# Tuning a minibinder against an AbrB family regulator

The target is an AbrB family transcriptional regulator from Thermoprotei.

Target sequence: MVKIEELVRVDSKGRITIPLTIREALDIREGMFVVVVGDRDKKEIVITPLPVSAKLVRLMMRIEDRPGVLAEITKYLADYGADIVMTKCVVIKRGDIAECEIIVDVSKTDIKQPSLIADKLKMLESVKNIEAVWFTG

Starting binder sequence: DEDEEVEVEVIVILNGKVYVRYFTVKKSVKYVYVDVDGLKLTVYIDRDEDYYYFFIRIPGVQIEVRVYPDAFRR

Co-folded model of the target and the binder:
Amino acid sequence: MVKIEELVRVDSKGRITIPLTIREALDIREGMFVVVVGDRDKKEIVITPLPVSAKLVRLMMRIEDRPGVLAEITKYLADYGADIVMTKCVVIKRGDIAECEIIVDVSKTDIKQPSLIADKLKMLESVKNIEAVWFTG
Amino acid sequence: DEDEEVEVEVIVILNGKVYVRYFTVKKSVKYVYVDVDGLKLTVYIDRDEDYYYFFIRIPGVQIEVRVYPDAFRR
């Protein structure tokens, strides 16, 4: 209920240390992933920790740049039980090709290799190219 | 041209379930209203000409937005 306030200085490399009091309150430990979201309009940064159990796969793919393609991929991942943590897409050629990076948490699946997800997504006609690796940061 | 129409694709992930909504709106429109499973959202369409995919994350809800500066294919 009470918010924890700490004043920290950004160093010459753009780093801050999350204060120990905040790390303890949020159960943030060494080796955990956090999602960092900057909001340009509000001039705010929100940091959200992922569960300790999270197992992250990085998907890099080239997809058709048309309506419904990203939705199709998103539905497939959600139905498979992969929790989408981050999606970034950049248009390579408008109306033709986009390149997407998708980070998924597969901890609730039986995936033992990232390539299994890639192999399944390759079956979608809209996916032109895909690579999957364990995401370590 | 602000009077030109654009197609907007909003993908909402709510509790692991995916909803897709499409809008045809004037280019000058800055937001759309989305209702998924009783959750009412105001989704801002804030884009750079070089960006038109973006991902929005709030607790329990994930939103992906795609804006097409030309009308959807017919």

Nothing here was measured in an experiment: structures and binding effects alike are computational predictions.

1. If the binder carried D46→Q, would it bind the target more strongly? Prediction: No, binding stays about the same. The change removes a negative charge from a binder loop, but neither version can be placed reliably on the target. The starting design remains the template, on which the next mutant is built.

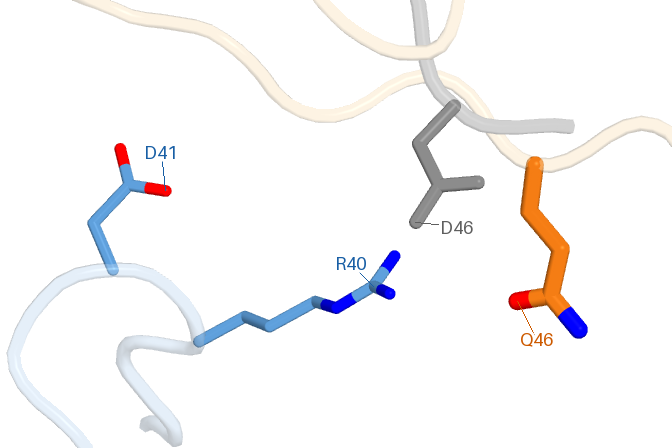
Binder D46→Q with target R40 and D41, showing the old side chain in gray, the new in orange and target residues in blue. These views use one predicted model apiece and draw its polar contacts as dashes; the text follows the consensus of the predictions, so the two can differ.

2. Is the interaction likely to be reinforced by Y52→F? Prediction: No, it is likely left as is. This loop residue keeps its ring and loses its hydroxyl, and the binder still has no dependable docking position.

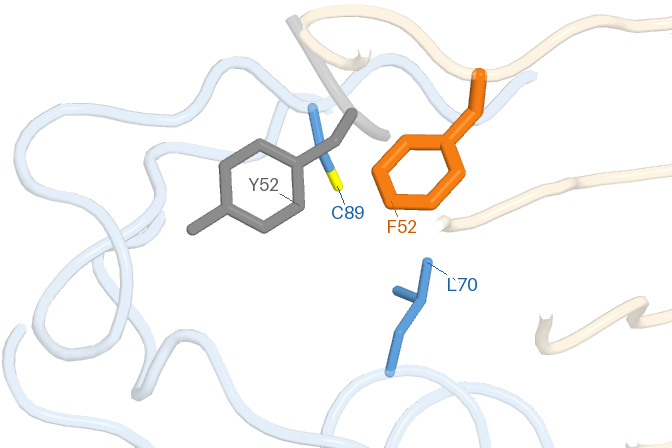
Y52→F with target L70 and C89, the old binder laid onto the new pose.

3. Would you expect E64→L to loosen the binder's hold? Prediction: No, it tightens it. The binder now takes a defined position, with L64 on its sixth strand resting against target T87. Leucine probably tolerates burial against this target strand better than a charged glutamate does. This mutant becomes the template.

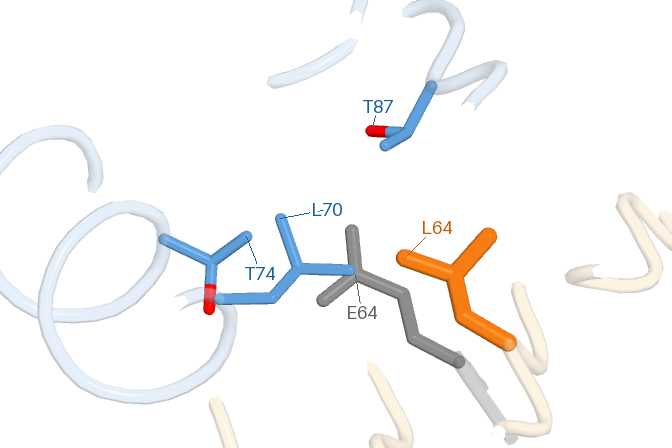
E64→L with target L70, T74 and T87.

4. If the binder carried Y53→G, would binding get stronger? Prediction: No, it stays about the same. The loop tyrosine lies against target L70 and C89, whereas glycine only grazes T87 and K88, and binder L64 loses its contact. In possible compensation, binder E49 gains a salt bridge to target R94, while binder D50 and Y52 form backbone hydrogen bonds with target V91 and C89, respectively. The template keeps Y53.

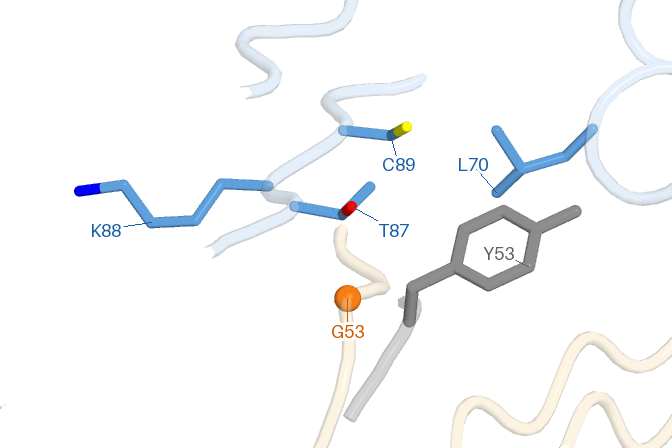
Y53→G with target L70, T87, K88 and C89.

5. Is the interaction likely to be reinforced by E7→Y + Y68→W? Prediction: Yes, likely reinforced. On the first strand, E7 has no lasting partner, but Y7 meets target P67. On the sixth, W68 covers target D65, R66 and P67 as Y68 does, without the tyrosine's hydrogen bond to that arginine's backbone. Aromatic rings often stack well on proline, though this mutant alone cannot divide the credit. Both changes enter the template.

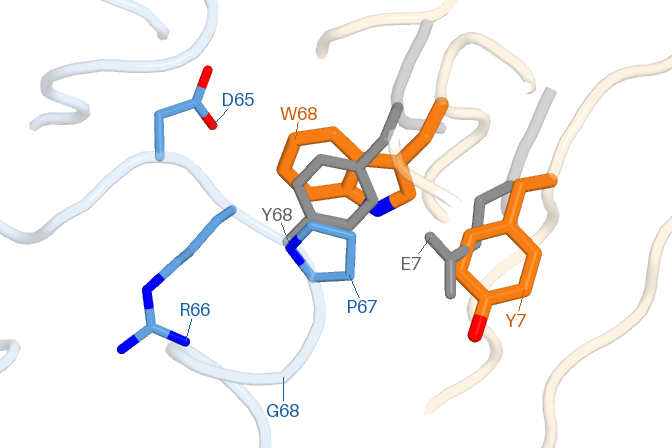
E7→Y + Y68→W with target D65, R66, P67 and G68.

6. Would you expect R57→Q to loosen the hold? Prediction: No, the hold is unchanged. From the fifth strand, arginine touches target V35 and V37 and hydrogen-bonds to the V85 backbone. Glutamine keeps none of this, though a new backbone hydrogen bond between binder D50 and target V91 may offset the loss. R57 stays.

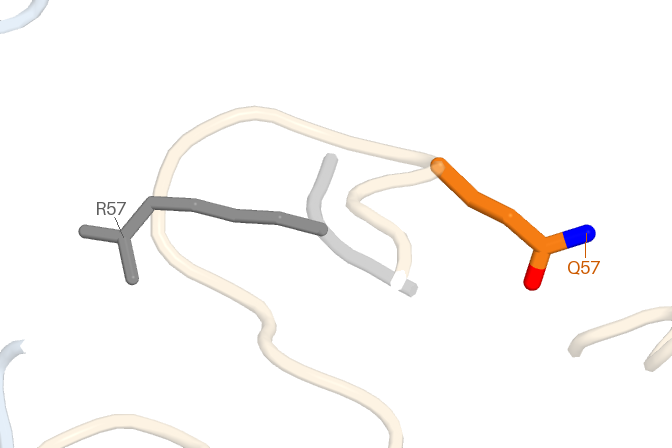
R57→Q, with the old binder laid onto the new pose.

7. With Y52→L, would the binder bind more strongly? Prediction: No, about as strongly as before. Tyrosine leans on target V91 and leucine on neighbouring V90, apparently an even trade of nonpolar contacts. The template is unchanged.

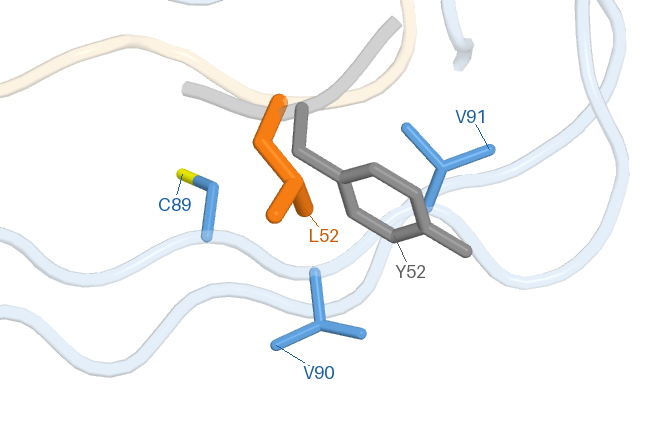
Y52→L with target C89, V90 and V91.

8. Is Y51→W likely to reinforce the interaction? Prediction: No, it likely leaves it as is. The loop tyrosine sits against target R94, while tryptophan finds no stable partner. That packing therefore seems to contribute little, and the change is not adopted.

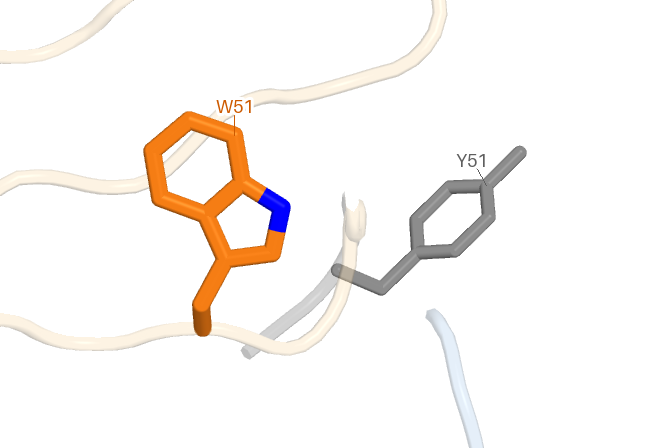
Y51→W, with the old binder laid onto the new pose.

9. Would you expect E9→K to loosen the hold? Prediction: Yes, it loosens greatly. E9, on the first strand, hydrogen-bonds to the backbone of target G68. Glutamate can accept a bond from a backbone NH and lysine's side chain cannot, which may explain why this mutant no longer docks reliably. E9 stays.

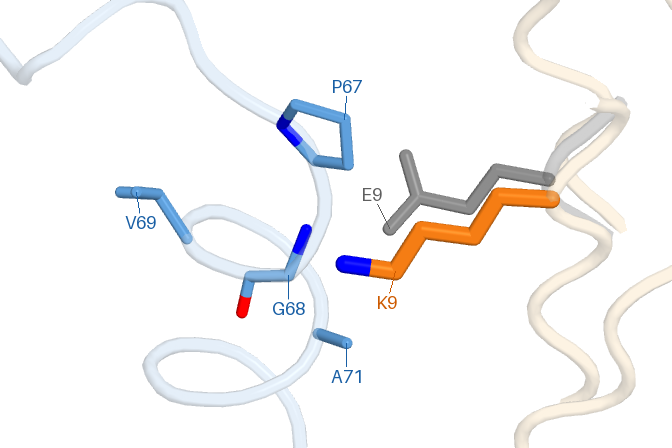
E9→K laid onto the earlier design's pose, with target P67, G68, V69 and A71.

10. If the binder carried F55→Y, would binding get stronger? Prediction: No, it stays about the same. In this template the fifth-strand phenylalanine only brushes target T87, and with a hydroxyl added it makes no persistent contact. The template keeps F55.

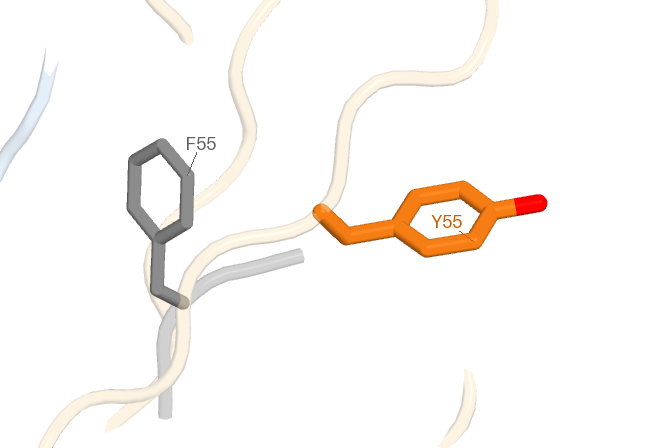
F55→Y, with the old binder laid onto the new pose.

11. Is the interaction likely to be reinforced by Y52→G? Prediction: Yes, likely reinforced. Packing against target V91 dwindles to a faint touch, so the contacts do not explain the gain. Glycine may allow a loop shape that tyrosine, phenylalanine and leucine disfavor. G52 joins the template.

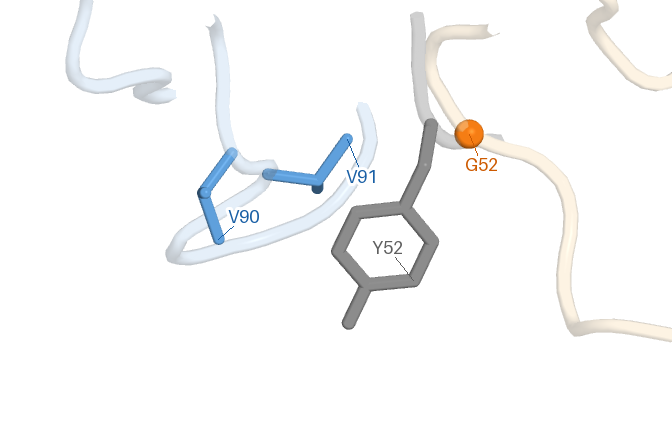
Y52→G with target V90 and V91.

12. Would you expect Y7→E to loosen the hold? Prediction: Yes, by a wide margin. The restored glutamate scarcely reaches target P67, where tyrosine fits closely. This reversal isolates one of the changes in mutant 5 and shows that Y7 matters in its own right, probably by covering the nonpolar proline ring. Y7 stays.

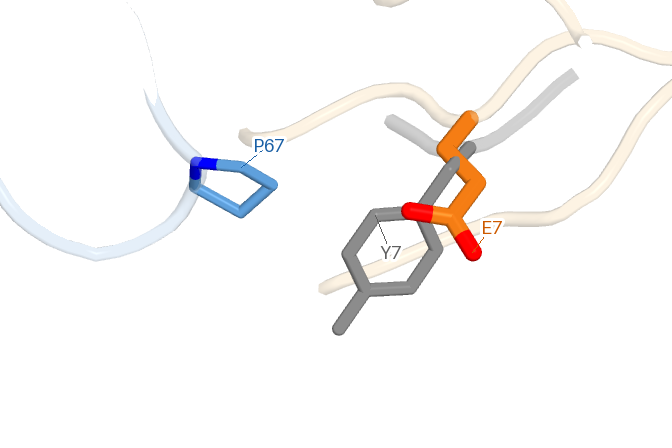
Y7→E with target P67.

13. If the binder carried R57→Y, would binding get stronger? Prediction: No, it weakens instead. Here arginine contacts target V35 and hydrogen-bonds to the V85 backbone, while tyrosine shifts to target V37 and the T87 backbone. Since glutamine is tolerated in an earlier template, an awkward fit of the rigid ring seems a likelier cause than the lost charge. R57 is retained.

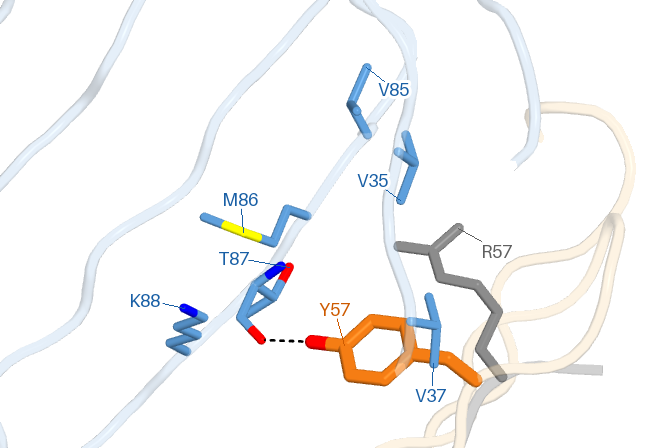
R57→Y with target V35, V37, V85 and T87.

14. Is E9→P likely to reinforce the interaction? Prediction: No, it likely undermines it severely. The binder's placement becomes uncertain. Like lysine, proline cannot reproduce glutamate's hydrogen bond to target G68, and it may also distort the binder's strand. The template keeps E9.

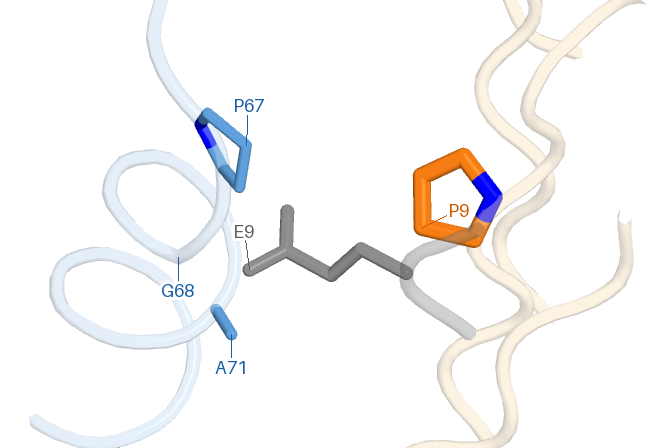
E9→P with target P67, G68 and A71.

15. Would you expect G16→R + W68→F to loosen the hold? Prediction: No, the hold is unchanged. The loop glycine hardly meets target A78 and D83; arginine forms a salt bridge with D83 but also approaches the positive charge of target K108. F68 keeps tryptophan's contacts with target R66 and P67 and also touches D65. Gains and costs may cancel, and neither change is kept.

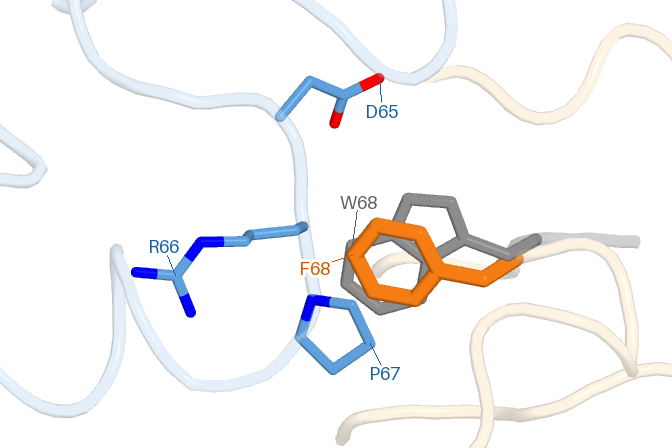
W68→F with target D65, R66 and P67.

16. With Y51→D, would the binder bind more strongly? Prediction: Yes, binding gets stronger. Aspartate gives up tyrosine's packing on target R94 and has no lasting contact of its own, so direct contacts offer no explanation. A negative charge in that arginine's vicinity may help at a distance, as neutral tryptophan could not. D51 enters the template.

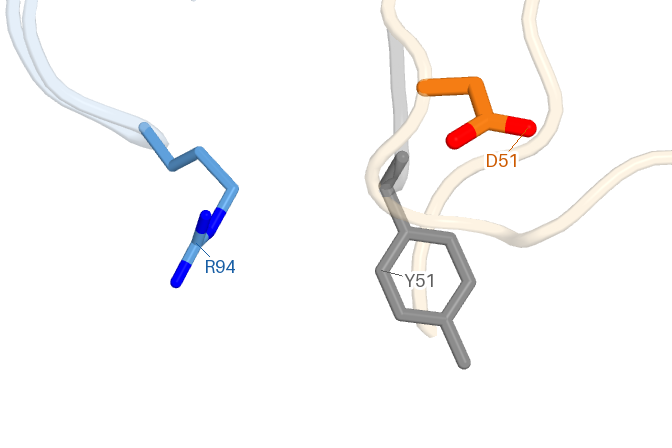
Y51→D with target R94.

17. Is the interaction likely to be reinforced by Q62→W + R66→L on the binder's sixth strand? Prediction: No, likely undermined badly. Q62's hydrogen bond to the target I84 backbone gives way to tryptophan lying on target V85 and M86. Binder R66's salt bridge to target D65 gives way to leucine against target L70. Other contacts shift too, with binder V20 leaving target K75. Nonpolar packing seems a poor substitute for these polar links, but neither change can be singled out. Both are dropped.

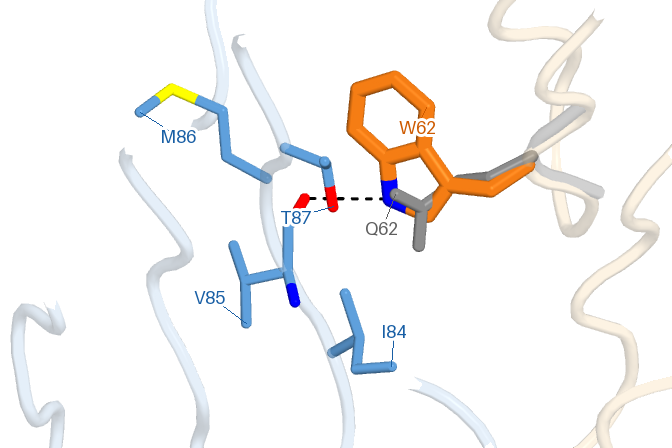
Q62→W with target I84, V85, M86 and T87.

18. Would you expect Y53→I to loosen the hold? Prediction: Yes, it loosens sharply. The side chain leaves target L70 for C89 and V91. Glycine also loses L70, without penalty in an earlier template, so either branched isoleucine strains the loop or the since-altered loop depends more on tyrosine, to offer two possibilities. Y53 stays.

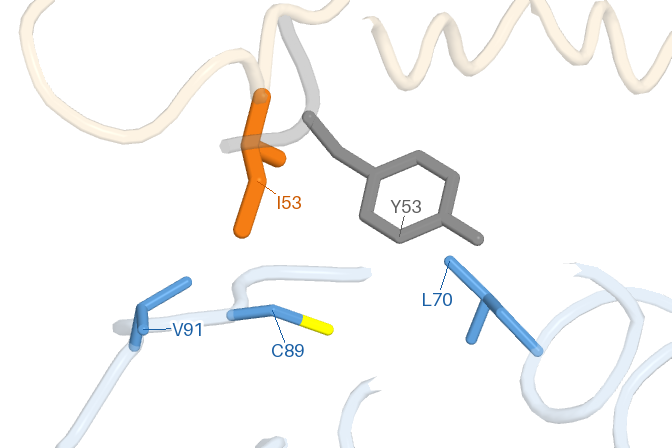
Y53→I with target L70, C89 and V91.

19. If the binder carried W68→I, would binding get stronger? Prediction: No, it becomes much weaker. Tryptophan spans target D65, R66 and P67, while isoleucine reaches only P67, and binder F72 comes away from target P67 and G95. New contacts from binder E9 to target P67, and from binder Y53 to target D65 and C89, do not make up the difference. With tyrosine and phenylalanine both workable here, a flat ring appears to be what counts. W68 stays.

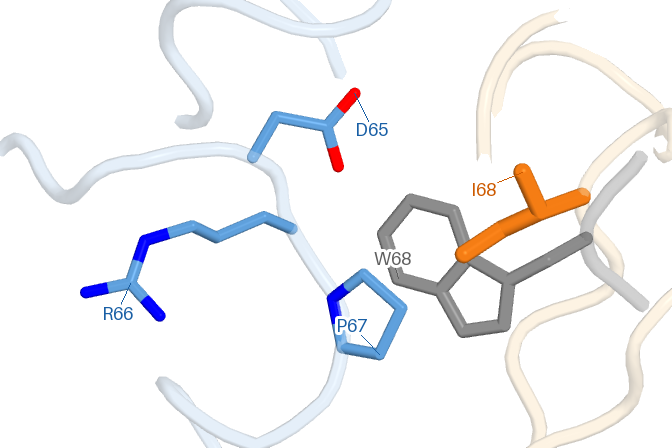
W68→I with target D65, R66 and P67.

The best design overall is mutant 16, which carries E7→Y + Y51→D + Y52→G + E64→L + Y68→W. It is predicted to bind far better than the starting design, with a confidently modelled interface.

Final binder sequence: DEDEEVYVEVIVILNGKVYVRYFTVKKSVKYVYVDVDGLKLTVYIDRDEDDGYFFIRIPGVQILVRVWPDAFRR

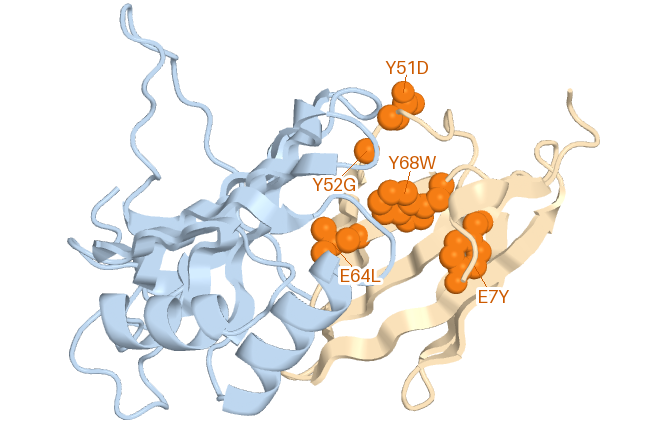
The whole final complex, with the target pale blue, the binder pale orange and side chains that differ from the start as orange spheres.

What does this target want from a binder? Around its D65–G68 loop, the predictions favor aromatic rings at binder positions 7 and 68, which join binder F72 against target P67. They also favor glutamate at binder position 9, bonded to the target G68 backbone.

Along the target's I84–C89 strand, they favor leucine over glutamate at binder position 64, with binder F55 packing alongside and R57 and Q62 hydrogen-bonding to the target backbone. The modelled target helix, from L70 to K75, meets a largely nonpolar face of binder I11, V18, V20 and Y53. In the binder loop whose D50 pairs with target R94, the preference is for aspartate at 51 and glycine at 52, even though both touch the target less than the tyrosines they replace.

In the binder, the predictions argue against glutamate at 7, lysine or proline at 9, isoleucine at 53 or 68, and tyrosine at 57. They also disfavor exchanging both Q62 and R66, the salt-bridge partner of target D65, for nonpolar side chains.